The starting design was an antibody Fv set against a GNAT family acetyltransferase from Bacillota, with its heavy and light chains straddling the target's N-terminal region. Every structure and effect described here was computed, and none was measured.

Target sequence: MISPEIIHVNYIKKEAQTGSYCGMRYRLSKGKNEEGDCMDVTIWPEPFCFVKTPAEQKTTKQFSLTQEGCLEAVAWLNEQHKKGSYR

Starting Fv: VH: QVQLQQSGPRLVRPSQTLSLTCAISGDSVGAAFTSWSWIRQSPSRGLEWLGRTYYFKKWINDYAVSVKSRITVNPDTSRNQFTLQLNSVTPEDTALYYCARFRLLGGDEVILAFDYWGQGTLVTVSS VL: QSALTQPASVSGSPGQSITISCTGTSSDIGSGNPVNWYQQHPDKAPKVLLYETSKRPSGVSSRFSGSKSGNTASLTISGLQAEDQADYHCSSAASLGDLVFGGGTKLTVL

This is the structural model for those sequences.
């Protein structure tokens, strides 16, 4: 599973945090919506990095740019991995 | 002054259940943005994270793949503690067991690491 | 077996600088996952030395510094002292999922 201990809002406010878990790659980054700053969380299958992965292979969901939002993102990431066809 | 005080038996026979308790003072097991873990250490494997419990909308328990089928971690808010149960132990489960806290919310003066550890419990699994 | 590789041992003389490496992959350390370092003296629980790759808790000497480059995090101890003789562990997320520790490094002060 993806650990809540390594996903920190203050890191994400400064730069994107990426990683992978058993065939699923992910990126958490600062984003914007109509309410202001948010956190964009994107997943895609291996083997390519975010920039080289086609948009149609990416799924993005927005969360609040807070540590509460980080915990919601961890839950969502682990649920997506469980439901998906990853290794 | 957060303190984690461990208790439990030091000798367990093969195939039995290893049970340990970590009592917390100076904090709450249900504290927001706080996870509580069991970690063990042996000469052959070094430090090995086993599992965690934390509260976010509901109690969440995560377990290491290597022990997932045999492990249970339970929070107990009324006694302010959390427990480890490891079923069907073998001599390979002989290790020094620690409980530890990890704060999940960053900020000034917050250490985002396993910042408080129990004193350790050496558990021997043998006949 | 650890997804994070540390040298089993390093040594140095008092006053020297030494570096302990912690090597992962482009999908964990190389992708920006934070790295924590723990110091462990004999018969004691591990103690936080560095967190978020390079941050020192209050009370940790400025002789300890951390960095990372590519897939490798580094702990540097300057002005080596006898009391620095201990085991040193790194931790981060591994690409295989769980929160993991490196295999540990025994530092001997000669």

Residues marked heavy or light belong to the antibody, and numbering is sequential along each chain. Heavy Ser35, Arg52, Phe102 and Leu104 surrounded target Glu5, while heavy Phe33 and Phe56 lay against the helix bearing target Gln67, Glu68, Leu71 and Glu72. The light chain covered target Ile6 and made backbone hydrogen bonds to target Thr18 and Cys22. Each variant was built on, and compared with, the best design so far, called the template.

The first variant changed light Asp98 to Tyr in CDR-L3, where the aspartate had only grazed target Met1. The predicted effect was negative. No reliable pose emerged, so the contacts could not explain it.

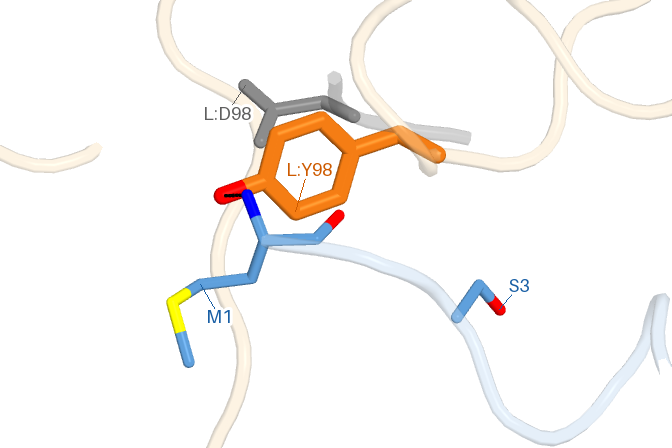
Light Asp98 to Tyr, with the old side chain gray, the new one orange, and target Met1 and Ser3 blue. In every panel, a dashed line is a polar contact in that particular model; the text goes by what most predictions agree on, which may be fewer bonds.

Heavy Ser35 to Arg replaced a CDR-H1 residue that hydrogen-bonded to target Glu5. Its predicted effect was strongly negative, and the complex could not be modelled with confidence. Arginine can pair with glutamate, but a site occupied by serine may have had no room for it.

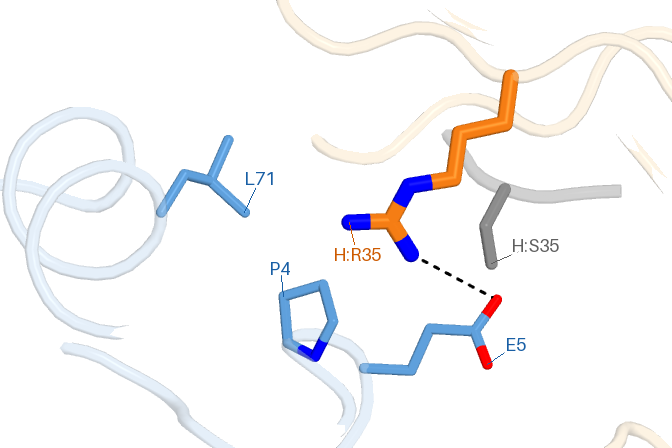
Heavy Ser35 to Arg, with target Pro4, Glu5 and Leu71.

In CDR-L3, light Leu96 to Asn altered a residue that brushed target Tyr21 and Cys22. The predicted effect was positive, and this variant became the template. The asparagine made only glancing contact with those residues and target Met1. Elsewhere, light Glu52 gained a hydrogen bond and packing with target His8, while light Ser31 stopped packing against target Thr18. A polar side chain may have suited this lightly engaged position better than leucine.

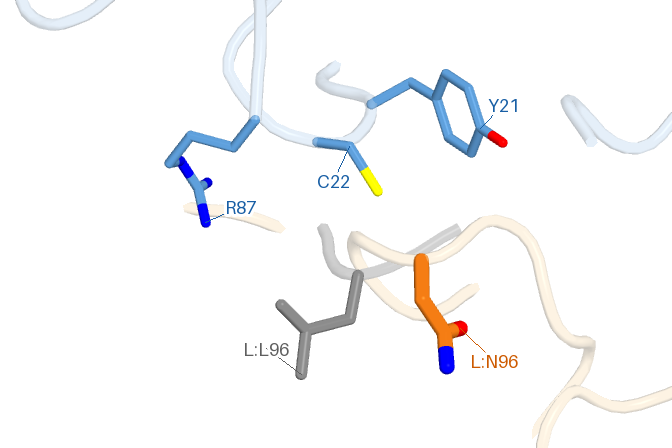
Light Leu96 to Asn, with target Tyr21, Cys22 and Arg87.

Heavy Leu105 to Gly removed a CDR-H3 side chain that rested against target Gln67. Here the predicted effect was strongly positive, and the mutation was carried forward. Glycine hardly reached that glutamine, but heavy Asp108 gained a hydrogen bond to target Asn10, and light Pro34 and Glu52 settled against target His8 and Tyr11, respectively. Less bulk or more backbone freedom probably let the surrounding loops fit more closely.

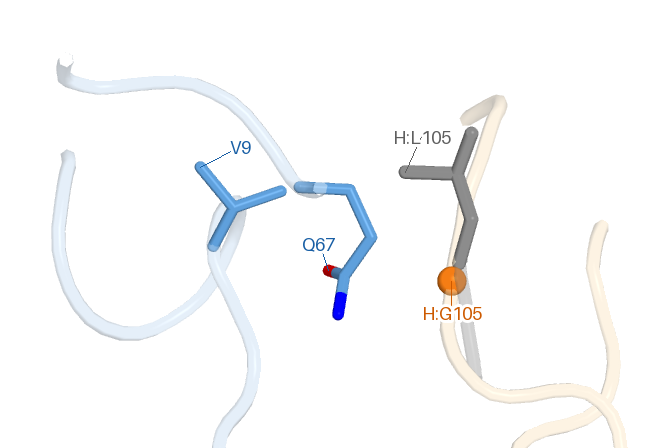
Heavy Leu105 to Gly, beside target Val9 and Gln67.

Heavy Arg52 to Asn shortened a CDR-H2 residue that lay along target Ser3, Pro4 and Glu5, hydrogen-bonding to the serine and forming a salt bridge with the glutamate. The result was a large negative predicted effect. Asparagine still touched and hydrogen-bonded to target Glu5, and heavy Ser37 added a bond to it, but the salt bridge was gone and heavy Asp62 now sat close to that glutamate. Hydrogen bonds from CDR-H3 to target Gln67 and Asn10 also disappeared. The arginine likely supplied both reach and a positive charge between neighboring acids.

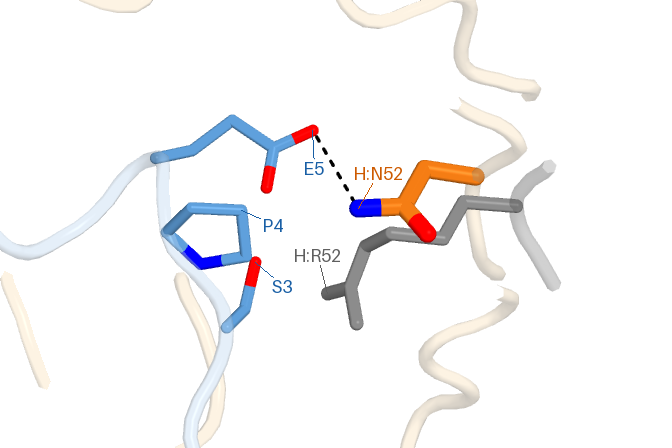
Heavy Arg52 to Asn, with target Ser3, Pro4 and Glu5.

Heavy Lys57 to Asp reversed the charge of a CDR-H2 residue salt-bridged to target Glu72. The predicted effect was about neutral, and the template stayed unchanged. Aspartate made no lasting contact with the target, suggesting that the bridge had contributed little.

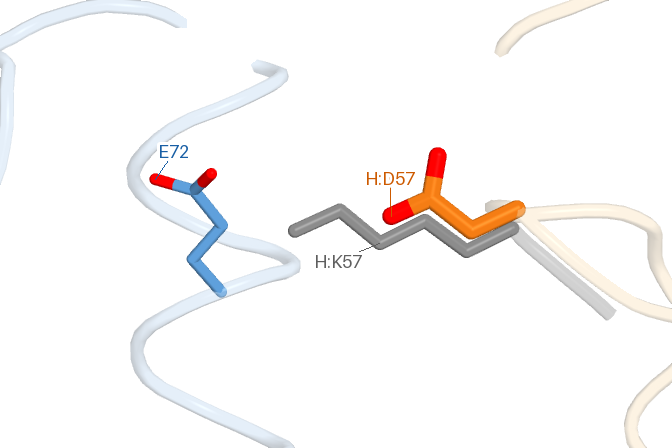
Heavy Lys57 to Asp, shown with target Glu72.

Heavy Lys57 to Arg kept the positive charge facing target Glu72. This too was roughly neutral in predicted effect, so lysine remained. Arginine bridged to both target Glu68 and Glu72, but ion pairs in contact with water often yield little net gain, which could explain both results at this position.

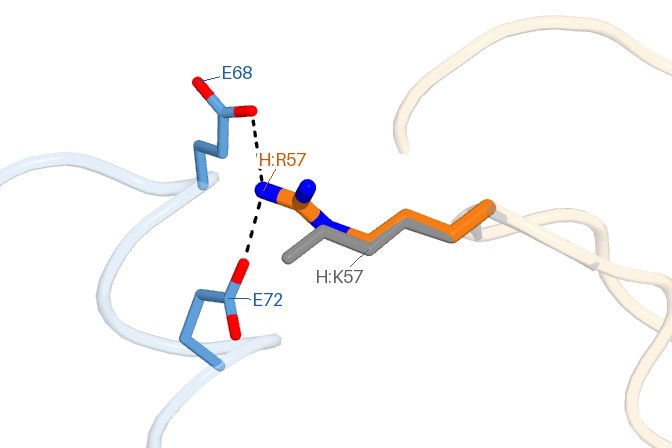
Heavy Lys57 to Arg, with target Glu68 and Glu72.

One variant combined heavy Gly106 to Leu in CDR-H3 with light Gly32 to Tyr in CDR-L1. The heavy glycine had no stable target contact, and the light one skimmed target Thr18. Together they had a negative predicted effect. The leucine packed against target Gln67 and the tyrosine against target Gln17 and Thr18, but heavy Asp108 lost its bond to target Asn10, and light Ser31 lost a backbone bond to target Thr18 and packing with Gly19. Added bulk may have displaced the loops, though neither mutation could be blamed alone.

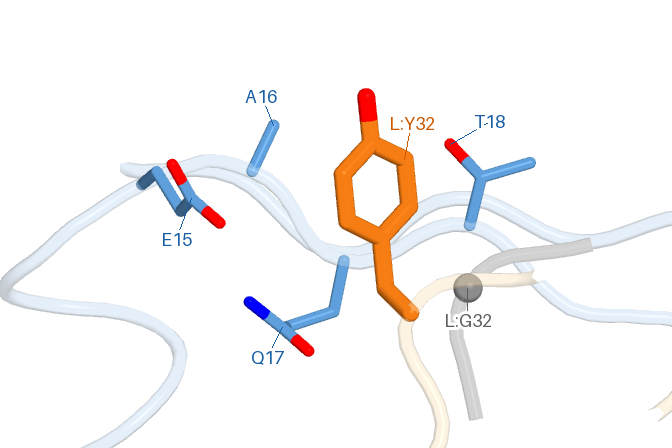
Light Gly32 to Tyr, with target Glu15, Ala16, Gln17 and Thr18.

Heavy Phe33 to Leu exchanged the CDR-H1 ring lying on target Gln67, Glu68 and Leu71 for a smaller hydrophobic group. The prediction was essentially unchanged, and the template kept phenylalanine. The new leucine held on to target Gln67 and Glu68, while heavy Leu104 took up the contact with target Leu71, apparently compensating.

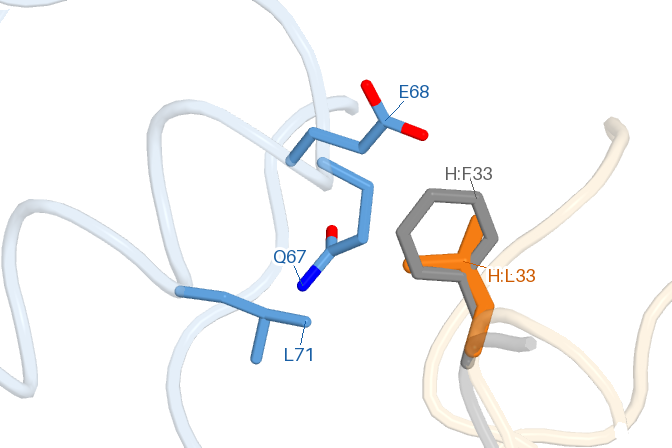
Heavy Phe33 to Leu, beside target Gln67, Glu68 and Leu71.

Light Leu99 to Gln put an amide at a CDR-L3 position that, in the template, packed against target Glu5. The predicted effect was strongly negative. Glutamine hydrogen-bonded to the glutamate, but heavy Arg52 lost its packing with target Pro4, and light Ser31 lost contacts with target Thr18 and Gly19. The new bond seemed a poor trade for a nonpolar wall beside an acid that already had polar partners.

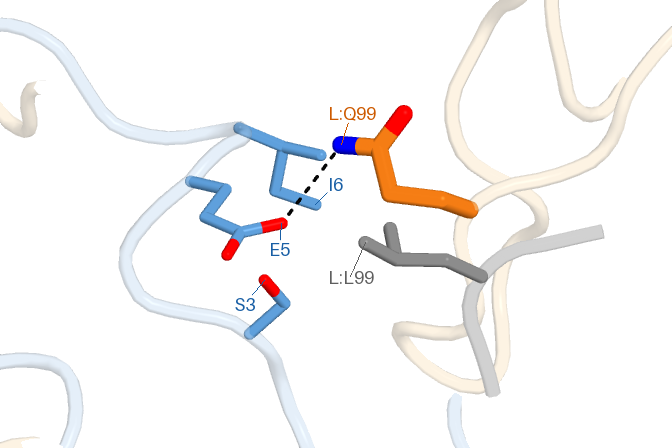
Light Leu99 to Gln, with target Ser3, Glu5 and Ile6.

Light Ser95 to Val changed a CDR-L3 residue whose backbone hydrogen-bonded to that of target Cys22. A negative predicted effect followed. The bond survived, but packing was lost between light Glu52 and target Tyr11, and between light Leu99 and target Glu5. The branched side chain may have nudged the light chain out of position.

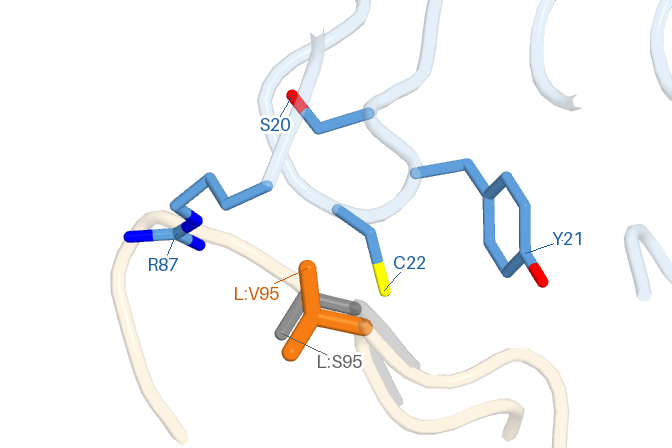
Light Ser95 to Val, with target Ser20, Tyr21, Cys22 and Arg87.

Light Gly32 to Leu added a side chain where glycine had only just reached target Thr18. The predicted effect came out negative. Leucine merely grazed target Tyr11, while light Ser31 lost packing with target Gly19, and light Pro34 and Glu52 lost contacts with target His8. Along with the earlier tyrosine variant, this suggested that CDR-L1 fitted best with glycine here.

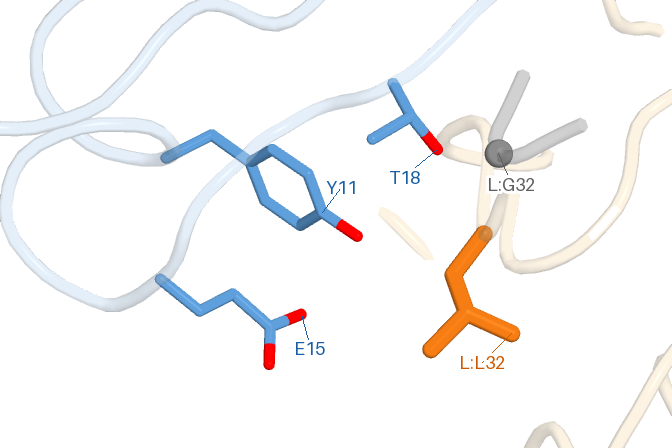
Light Gly32 to Leu, near target Tyr11, Glu15 and Thr18.

Heavy Phe56 to Arg placed a charge where a CDR-H2 ring had covered target Glu68, Leu71 and Glu72. Its predicted effect was strongly negative. There was no dependable pose to inspect, but charge complementarity with the glutamates presumably could not replace aromatic packing over the leucine.

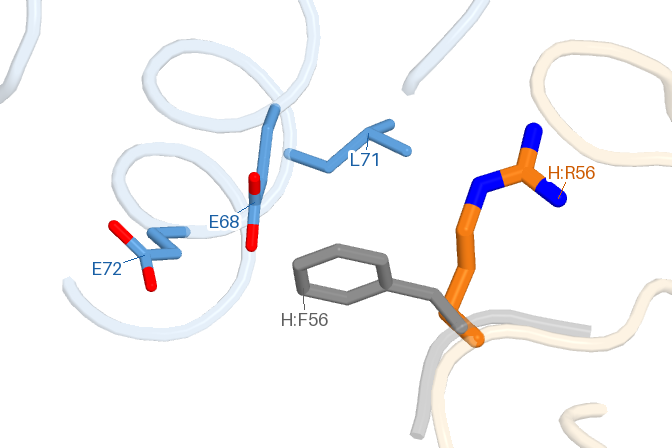
Heavy Phe56 to Arg, laid onto the template's pose, with target Glu68, Leu71 and Glu72.

In CDR-H3, heavy Phe102 to Met swapped a ring pressed against target Glu5 for a flexible chain. The predicted effect was large and negative. Methionine still touched the glutamate, and heavy Leu104 gained contact with target Leu71, but heavy Arg52 lost packing with target Ser3 and Glu5, and heavy Asp108 lost its bond to target Asn10. The rigid ring may have organized the pocket in a way that hydrophobicity alone could not.

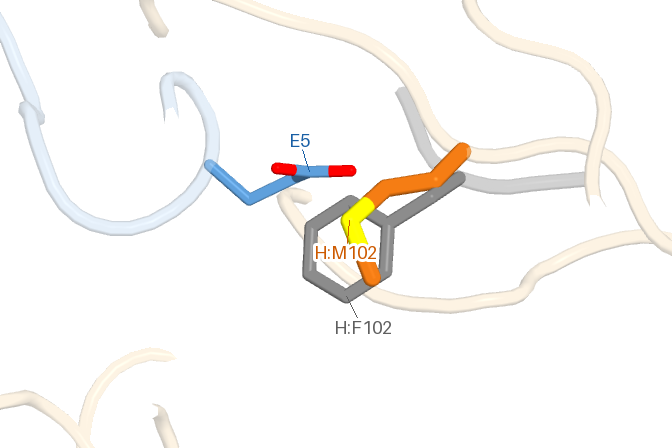
Heavy Phe102 to Met, next to target Glu5.

Heavy Leu104 to Val shortened a CDR-H3 residue that packed against target Pro4 and Glu5 and bonded through its backbone to target Gln67. This gave a negative predicted effect. Valine touched target Glu5, His8 and Gln67, but gave up the proline contact and the backbone bond. Hydrogen bonds to target Asn10 and His8 were lost elsewhere. Leucine's longer reach probably helped seat the loop.

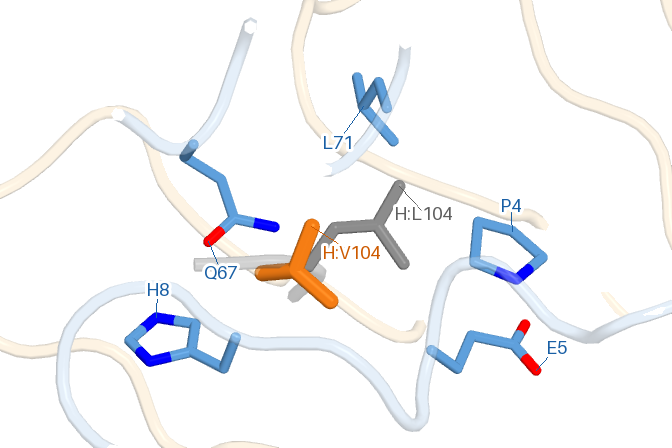
Heavy Leu104 to Val, with target Pro4, Glu5, His8, Gln67 and Leu71.

Heavy Gly106 to Asp was paired with light Ser31 to Glu. The glycine had no persistent target contact, while the CDR-L1 serine made backbone hydrogen bonds to target Thr18 and Gly19 and rested against the latter. The predicted effect was positive, and both mutations entered the template. The aspartate's backbone bonded to target Asn10 as heavy Asp108 let go of it. The glutamate packed against target Thr18 and Gly19, hydrogen-bonded to target Thr18 and Ser20, and formed a salt bridge with target Arg25. Light Ser95 also gained contact with target Ser20, though some light-chain packing with target His8 and Tyr11 was lost. The richer polar network along the strand plausibly helped, but neither mutation was tested alone.

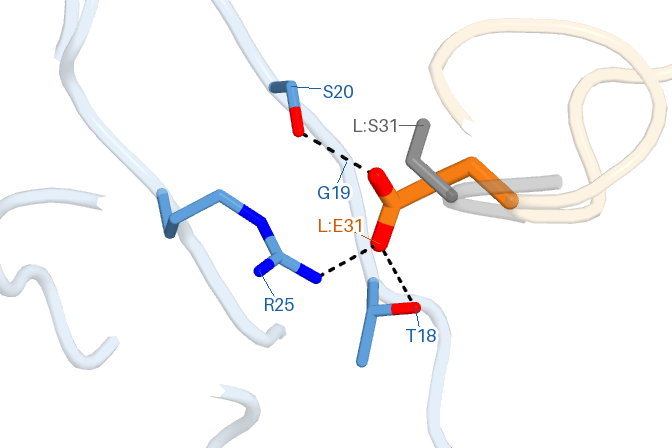
Light Ser31 to Glu, with target Thr18, Gly19, Ser20 and Arg25.

Light Leu99 to Glu introduced an acid where leucine flanked target Glu5. The predicted effect was strongly negative. Like charges now sat close together, heavy Arg52 lost packing with target Ser3, and light Glu31 traded bonds to target Thr18 and Ser20 for one to the backbone of target Gly19. Repulsion likely contributed, but neutral glutamine had also fared badly, pointing to the loss of leucine's nonpolar packing as a shared cause.

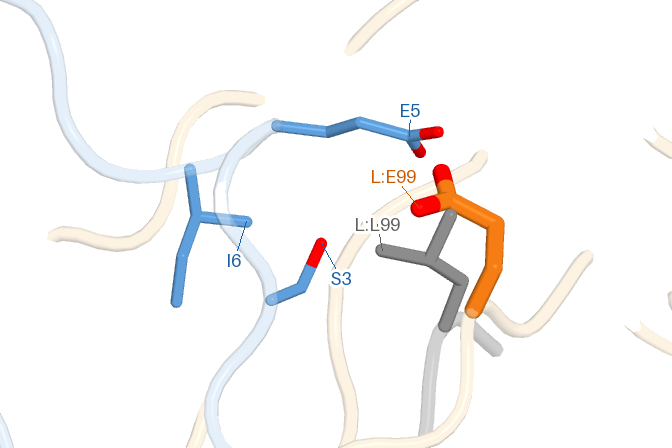
Light Leu99 to Glu, beside target Ser3, Glu5 and Ile6.

Heavy Phe33 to Asn came together with heavy Gly105 to Thr. The ring had covered target Gln67, Glu68 and Leu71, and in this template the glycine's backbone bonded to target His8. Their combined predicted effect was strongly negative. Asparagine only brushed target Gln67 and Leu71, threonine grazed target Asn10 and Gln67 without keeping the backbone bond, and light-chain contacts with target Ser20 were lost. Reduced hydrophobic cover and renewed crowding in CDR-H3 were both plausible causes, and this variant could not separate them.

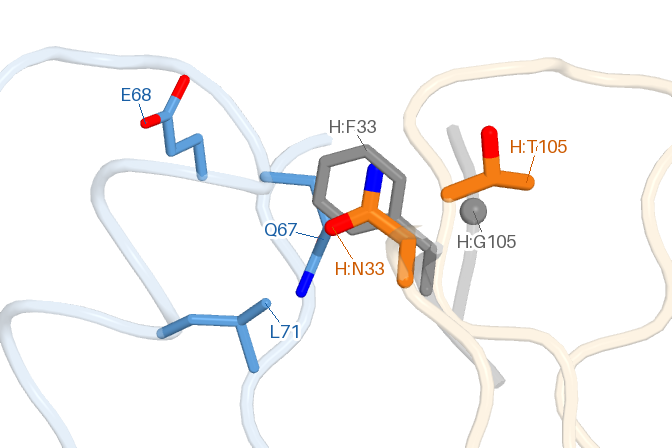
Heavy Phe33 to Asn and heavy Gly105 to Thr, with target Gln67, Glu68 and Leu71.

The best design overall carried heavy Leu105 to Gly, heavy Gly106 to Asp, light Ser31 to Glu and light Leu96 to Asn. Relative to the start, their predicted effect was strongly positive, and the interface was modelled with confidence.

Final Fv: VH: QVQLQQSGPRLVRPSQTLSLTCAISGDSVGAAFTSWSWIRQSPSRGLEWLGRTYYFKKWINDYAVSVKSRITVNPDTSRNQFTLQLNSVTPEDTALYYCARFRLGDGDEVILAFDYWGQGTLVTVSS VL: QSALTQPASVSGSPGQSITISCTGTSSDIGEGNPVNWYQQHPDKAPKVLLYETSKRPSGVSSRFSGSKSGNTASLTISGLQAEDQADYHCSSAASNGDLVFGGGTKLTVL

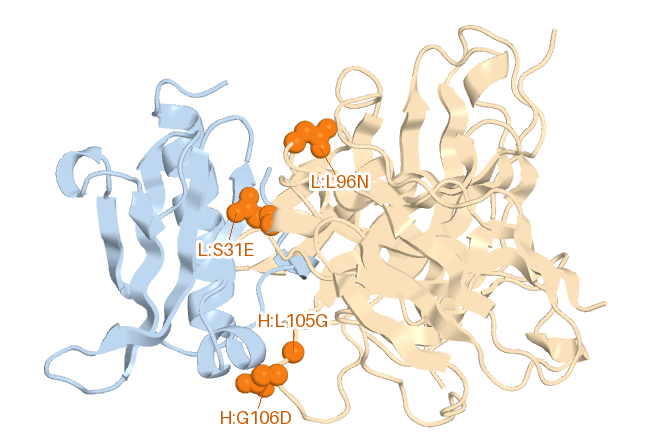
The final complex, with the target pale blue, the antibody pale orange, and side chains that differ from the start as orange spheres.

For this target, the predictions favored a closely fitted pocket around target Glu5: small, polar heavy Ser35, positively charged heavy Arg52, aromatic heavy Phe102, and leucines at heavy 104 and light 99. Over the helix bearing target Leu71, they favored hydrophobic cover, with phenylalanine at heavy 56 and either phenylalanine or leucine at heavy 33. Charge at heavy 57 mattered little.

Around that core, they preferred glycine at heavy 105 and light 32, serine at light 95, asparagine at light 96 and, as a pair, acids at light 31 and heavy 106. They argued against crowding the small loop positions, making the pocket's nonpolar wall polar, or giving up established packing for a possible salt bridge.